# A nanobody interface on the Kosakonia DUF3085 protein

A loop histidine, next to an aspartate and a proline, marks this site on the DUF3085 domain-containing protein from Kosakonia. Beside it lie strands that mix nonpolar and charged residues. The binder is a nanobody, numbered sequentially rather than by an antibody scheme. All structures here are models, and their binding effects are computed, not measured.

Target sequence: MFGKKTFTAVCVKRLNEDEVLTLGVGDDAHDPQHFFIIGRFDEDDLAIDECIGFQSDDTAYELAAAIEAVTLSVDTLTIRLNEAAAHQAGYREYCAKISAVQNSGELKTALLELFAGSKVRLQL

Starting nanobody: EVQLVESGGGLVQPGGSLRLSCAASGFRVYANVISWVRQAPGKGLEWIGRINVFGDTDYNPSLKSLVTISRDNSKNTLYLQMNSLRAEDTATYYCATSKGGSTDPSDMDYWGQGTTVTVSS

Folding the sequences together gives this model.
Amino acid sequence: MFGKKTFTAVCVKRLNEDEVLTLGVGDDAHDPQHFFIIGRFDEDDLAIDECIGFQSDDTAYELAAAIEAVTLSVDTLTIRLNEAAAHQAGYREYCAKISAVQNSGELKTALLELFAGSKVRLQL
Amino acid sequence: EVQLVESGGGLVQPGGSLRLSCAASGFRVYANVISWVRQAPGKGLEWIGRINVFGDTDYNPSLKSLVTISRDNSKNTLYLQMNSLRAEDTATYYCATSKGGSTDPSDMDYWGQGTTVTVSS
């Protein structure tokens, strides 16, 4: 039912703006056709995972608490969605090929910061 | 549900400045392409500029020196700063989303109701 979406990333952008952490991964720096954004904004009244959102080119809006696992290897970044989020996105996993990304060395640190205290399984 | 609400319009004297706001709900401004578009009375829609999914701004070249787009991600709000306003800047100002990189207003998916700016002495 739920498949895997694979694309070649040329852009990884990490931002901290107004206490909102974001990590964007896309196939173009200006007008990506395929991308995902993971955002985190901590709020006192919310569980940590509810403060972490996932959006891609396949979703109409950000999906809170959507991510089940993240795997970072030497040449791929894989985001595995939980079942509810996969129904909305149409995919169980997003696999970004990152071997062409110049700043991919920052990914481990960014992911550790984004998912600090989270239940999401990280394999970095 | 996606919703965009513009505010901050009003009457302003020539040479004045004004900051418009676009409060978003149902989606995050940091994960979407959002444009400012205006329509002067009796005229067509004119694209002003946008912020892309990576936070970079791009402007209509004819307006670039007069406007600045910014955002506050914690308030889920987009801003349009306008300076040195003239009578021809009188218009209804809208924020609107698109999934692609199009600057053509006919390609935009969700629109706010607009906020009206009148530049008059």

Each variant is compared with the working design, the best predicted binder up to that point.

## CDR3 at the target loop

The variant p.Gly101Ala is predicted to bind more tightly. Glycine only grazes target Asp31, whereas alanine rests against it and forms a backbone hydrogen bond. Binder Asn52 also gains a bond to the backbone of target Ala29. The methyl group may help position CDR3, and the change is carried forward.

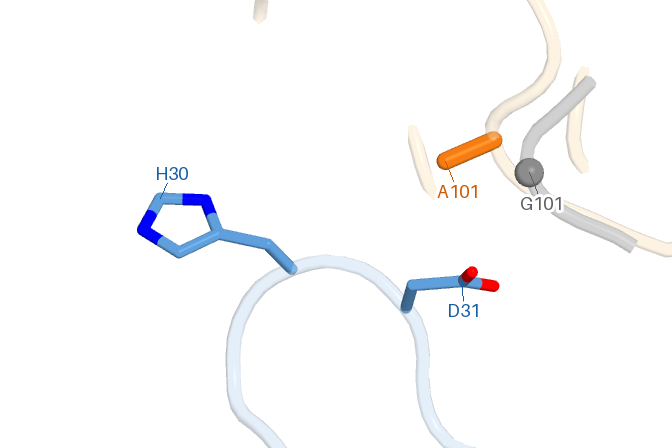
The change p.Gly101Ala, with the old residue in gray, the new in orange, and target His30 and Asp31 in blue. Here and below, any dashes link polar atoms that lie close in one sampled model; the description keeps to bonds found in a majority of the models.

## CDR1 and CDR2 across the strands

Together, p.Arg28Lys and p.Tyr30Phe are strongly disfavored by the calculation. Lysine still touches target Glu62 but lacks arginine's salt bridge. Phenylalanine, having no hydroxyl, loses tyrosine's hydrogen bond to that glutamate, along with contact to target Ile37. Leaving the carboxylate without these partners probably contributes, though neither change is tested alone.

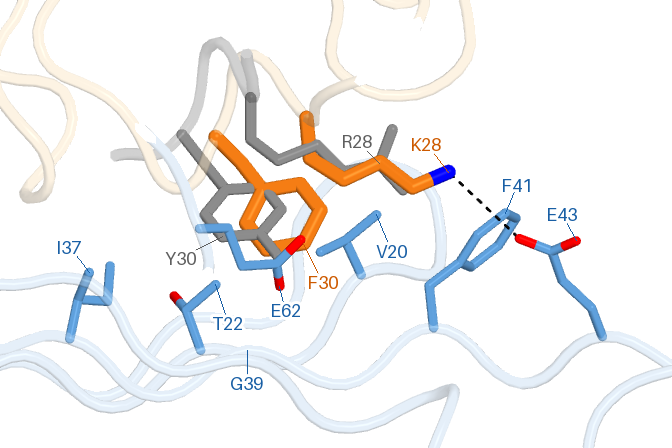
The changes p.Arg28Lys and p.Tyr30Phe near target Val20, Thr22, Ile37 and Glu62.

Combining p.Asn52Ser, p.Phe54Met and p.Gly100Lys gives a much poorer predicted binder. Serine loses asparagine's hydrogen bonds to the target backbone at Ala29 and His30. Binder Phe54 covers a broad target patch including Cys11, Lys13 and Pro32, of which methionine keeps only Gly24 and Val25. Lysine, like glycine, just brushes target Asp31, so the CDR2 losses seem the likelier cause.

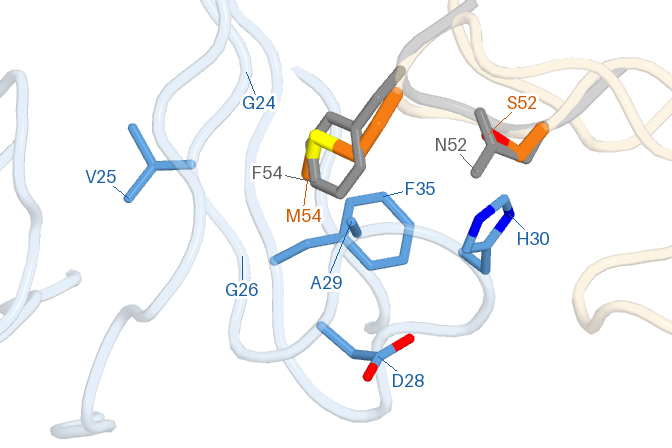
The changes p.Asn52Ser and p.Phe54Met beside target Gly24, Val25, Ala29 and His30.

With p.Ala31Ser, p.Asn32Thr and p.Ala101Gly, the nanobody is predicted to bind more weakly. Binder residue 31 stays against target Gln55 but leaves Ile37, as does binder Phe54, and threonine finds no steady partner. Glycine keeps the backbone bond to target Asp31 without alanine's packing. The cost may come from several small packing losses.

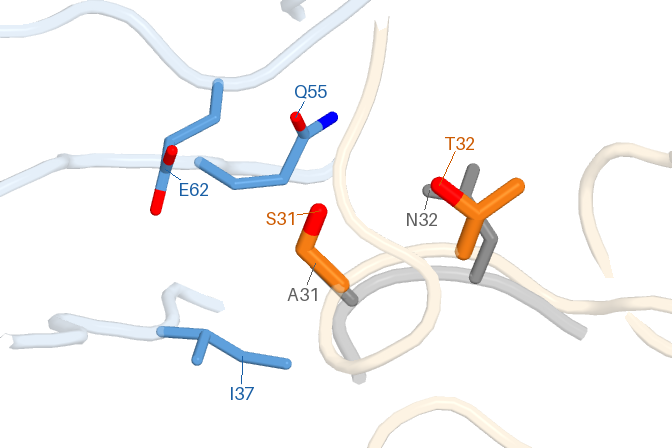
The changes p.Ala31Ser and p.Asn32Thr with target Ile37, Gln55 and Glu62.

The set p.Asn32Ser, p.Phe54Leu and p.Asp56Trp leaves predicted binding about the same. Leucine covers less than phenylalanine, tryptophan replaces a salt bridge to target Lys13 with packing, and serine bonds to the backbone of target Glu62. The pose shifts, moving the salt bridge of binder Arg28 from target Glu62 to Glu43. Gains may offset losses, and the working design stands.

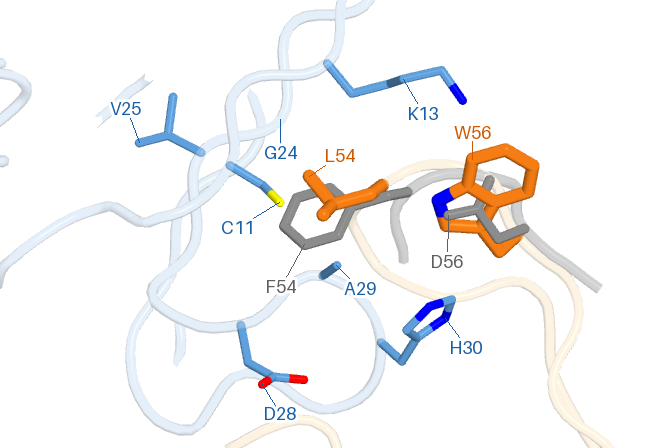
The changes p.Phe54Leu and p.Asp56Trp near target Cys11, Lys13, Gly24 and Ala29.

## CDR3 and its neighboring loops

The calculation favors the variant carrying p.Thr57Lys, p.Gly100Lys and p.Met108Phe. Direct contacts are faint: binder Lys57 brushes target His30, binder Lys100 skims target Asp31 through Gln33, and binder residue 108 still has no steady contact. Binder Asp58 gains a hydrogen bond to target His30, while binder Asn52 loses its bond to target Ala29. These contacts do not clearly explain the gain. All three changes join the working design.

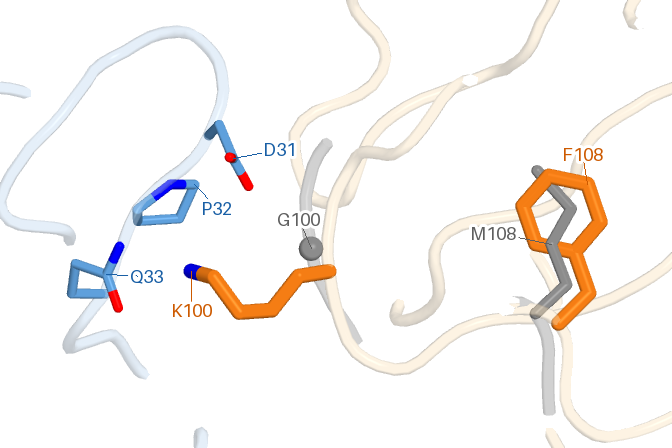
The changes p.Gly100Lys and p.Met108Phe, shown with target Asp31, Pro32 and Gln33.

A variant with p.Tyr30Thr, p.Lys99Phe and p.Lys100Phe is expected to be a far weaker binder. The model cannot place it reliably, so its contacts are unknown. The lysines it replaces barely reach the target, whereas the tyrosine lies across target Val20, Thr22, Ile37 and Gly39 and bonds to Glu62. Removing that ring is a plausible cause.

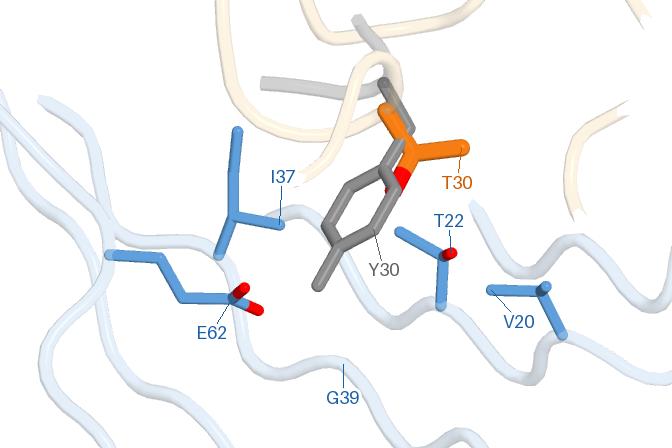
The change p.Tyr30Thr with target Val20, Thr22, Ile37, Gly39 and Glu62.

Pairing p.Ala31Gln with p.Lys100Ser is predicted to destabilize the complex greatly. Glutamine adds a backbone bond to target Gln55 and contact with Glu62, but binder Tyr30 and Phe54 both leave target Ile37. Serine only grazes target Asp31, and binder Asp58 loses its bond to target His30. The longer glutamine may disturb nearby packing.

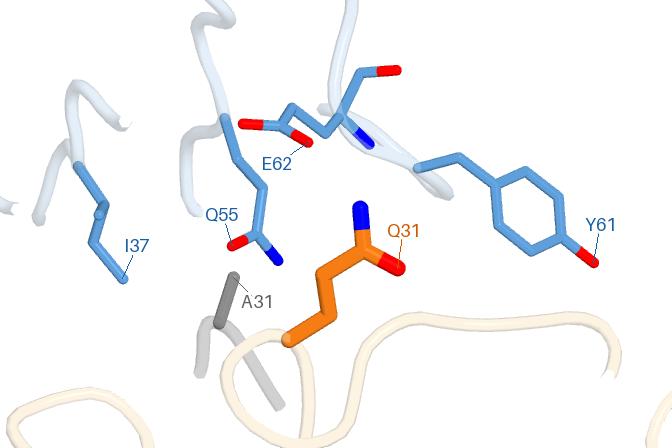
The change p.Ala31Gln among target Ile37, Gln55, Tyr61 and Glu62.

On its own, p.Ala101Gly makes a much poorer predicted binder. Both the packing and the backbone bond to target Asp31 disappear, as does the bond from binder Asp58 to target His30. In this background, alanine appears to help hold the nanobody against the target loop.

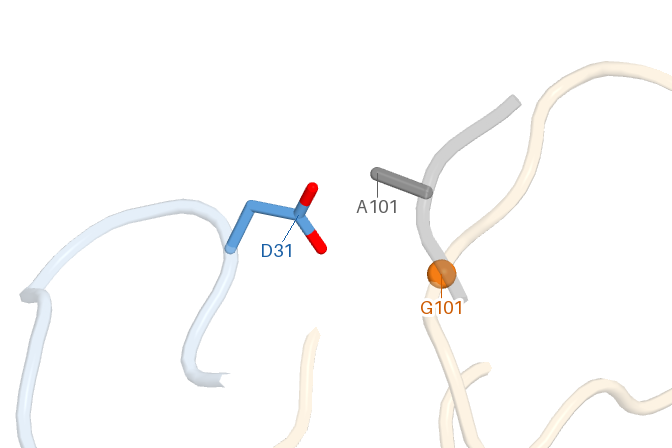
The change p.Ala101Gly beside target Asp31.

## CDR2 between the histidine loop and the nonpolar patch

The variant p.Asn32Ile, p.Asp56Ser and p.Asp58Ile is predicted to bind far more weakly. Serine trades the salt bridge with target Lys13 for a bond to the backbone of target Ala29. Binder Ile58 cannot reproduce aspartate's hydrogen bond to target His30, and binder Ile32 barely reaches target Ala60. The combined loss of polar partners may be responsible.

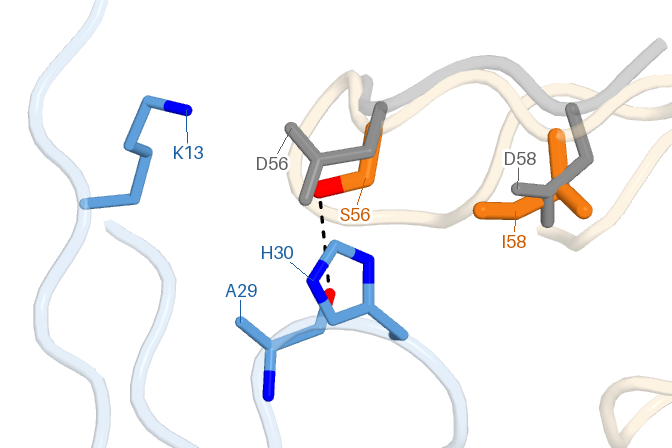
The changes p.Asp56Ser and p.Asp58Ile near target Lys13, Ala29 and His30.

Together, p.Val53Ile and p.Ala101Gly are predicted to stabilize the complex. Isoleucine meets target Phe35 and Ile37 as valine does, perhaps filling the space better, and glycine here retains the backbone bond to target Asp31. Binder Arg50 and Asp56 engage target His30, while binder Asp58 loses its bond there and the salt bridge to target Lys13 goes. Because p.Ala101Gly alone is strongly disfavored, the gain points to isoleucine. Both changes are carried forward.

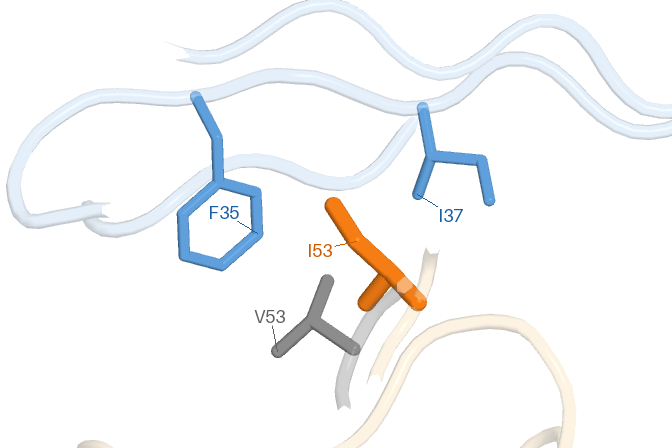
The change p.Val53Ile against target Phe35 and Ile37.

## CDR1 at target Gln55 and Glu62

The single change p.Tyr30Ser is strongly disfavored by the calculation. Serine touches only target Val20, giving up Thr22, Gly39 and the hydrogen bond to Glu62. Neighboring binder Ala31 also loses hold of target Gln55. A hydroxyl is apparently not enough without a ring to span the strands and carry it to the glutamate.

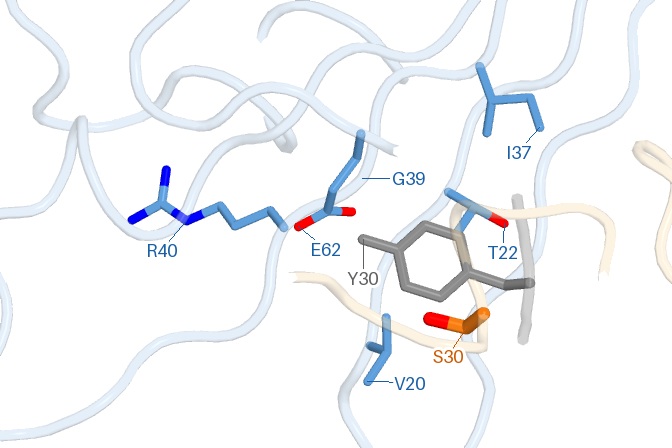
The change p.Tyr30Ser near target Val20, Thr22, Gly39 and Glu62.

With p.Ala31Ser and p.Lys100Pro, the nanobody is expected to be a much weaker binder. Serine still bonds to target Gln55, now through its side chain. Proline rests on target Asp31 and loses lysine's packing and hydrogen bond at target Gln33. Binder Arg50 and Asp56 lose their bonds to target His30, and their new salt bridges seemingly fail to compensate.

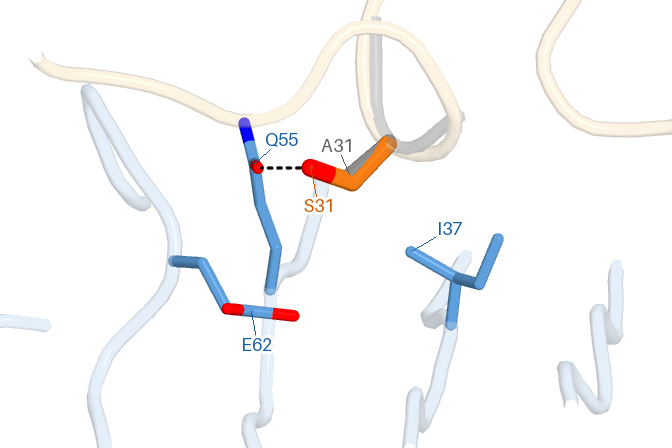
The change p.Ala31Ser with target Ile37, Gln55 and Glu62.

Introducing p.Tyr30Pro and p.Ile53Leu is predicted to destabilize the complex severely. Of tyrosine's contacts, proline keeps only target Val20, and binder Ala31 and Asn32 lose their bonds to target Gln55. Leucine retains target Phe35 and Ile37 and adds Gly24 and Pro32. The resemblance to p.Tyr30Ser suggests that the damage lies mainly in CDR1.

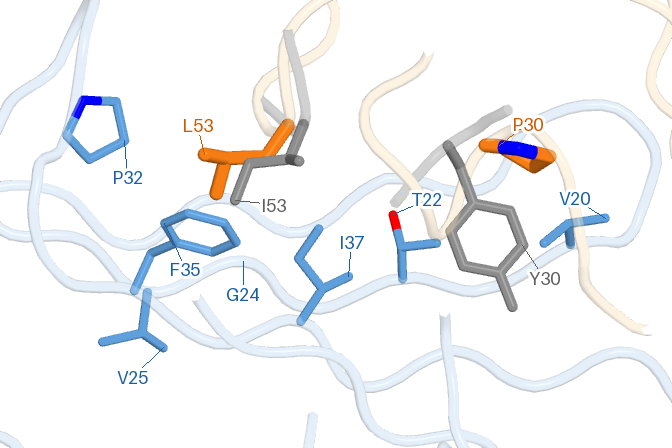
The changes p.Tyr30Pro and p.Ile53Leu near target Val20, Gly24, Pro32, Phe35 and Ile37.

## The backbone of the target loop

For p.Lys100His, predicted binding is essentially unchanged. Histidine gives up lysine's packing on target Gln33 and the bond to its backbone, and merely brushes target Asp31. Those contacts therefore seem to contribute little. The working design keeps lysine.

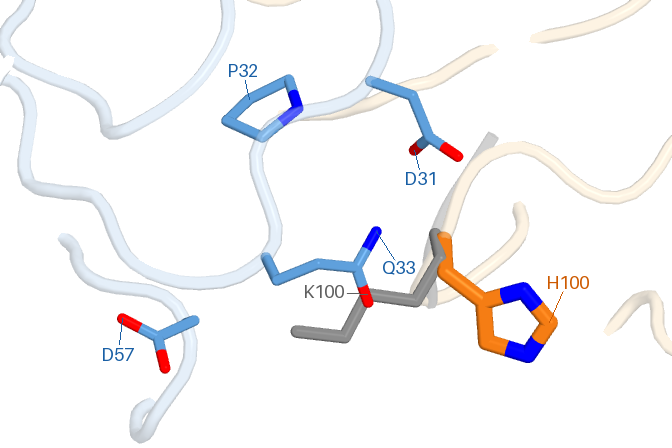
The change p.Lys100His beside target Asp31, Pro32, Gln33 and Asp57.

The pair p.Asn32Ile and p.Asn52Thr yields a far poorer predicted binder. Isoleucine loses the hydrogen bond to target Gln55, and threonine loses those to the target backbone at Ala29 and His30. Asparagine's amide probably supplies polarity that isoleucine lacks and reach that threonine lacks, but the two effects are not separated.

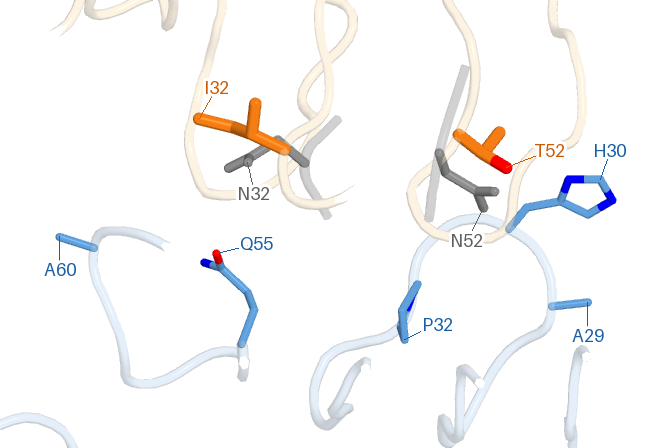
The changes p.Asn32Ile and p.Asn52Thr with target Ala29, His30, Gln55 and Ala60.

## The whole interface

The best design carries p.Val53Ile, p.Thr57Lys, p.Gly100Lys and p.Met108Phe, with residue 101 back to glycine. It is a far better predicted binder than the start, and its interface is modelled with confidence.

Final nanobody: EVQLVESGGGLVQPGGSLRLSCAASGFRVYANVISWVRQAPGKGLEWIGRINIFGDKDYNPSLKSLVTISRDNSKNTLYLQMNSLRAEDTATYYCATSKKGSTDPSDFDYWGQGTTVTVSS

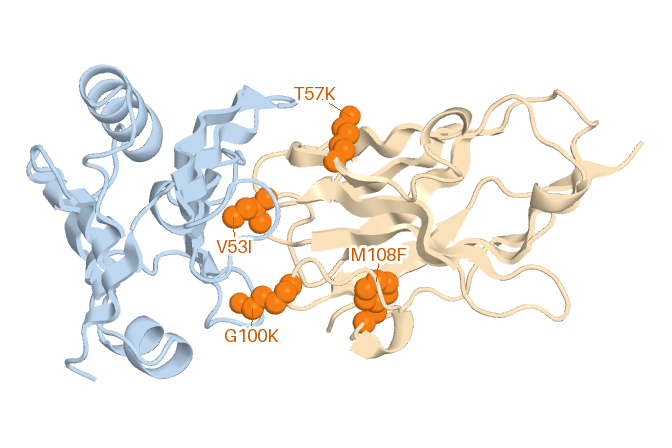
The final complex, with the target in pale blue, the binder in pale orange and side chains that differ from the start as orange spheres.

In CDR1, the predictions favor a tyrosine at binder position 30, spanning target Val20, Thr22 and Gly39 and sharing target Glu62 with binder Arg28. A small Ala31 and a polar Asn32 on the binder engage target Gln55.

In CDR2, they favor an amide at position 52 for the target loop's backbone, isoleucine at 53 against target Phe35 and Ile37, and a broad nonpolar side chain at 54. Phenylalanine fills that role, although leucine is tolerated alongside other changes in a shifted pose. Binder framework residues 71 to 74 contact the target around Glu17 and Asp18, but their importance is untested.

In CDR3, position 100 accepts lysine or histidine. At 101, the favored designs keep a backbone bond to target Asp31, using alanine or, alongside binder Ile53, glycine.

The calculation argues most directly against replacing binder Tyr30. It also disfavors every variant that replaces binder Asn52 or enlarges binder Ala31, though these always carry other changes. Extra contacts or salt bridges are no assurance of tighter predicted binding when they come at the expense of this core.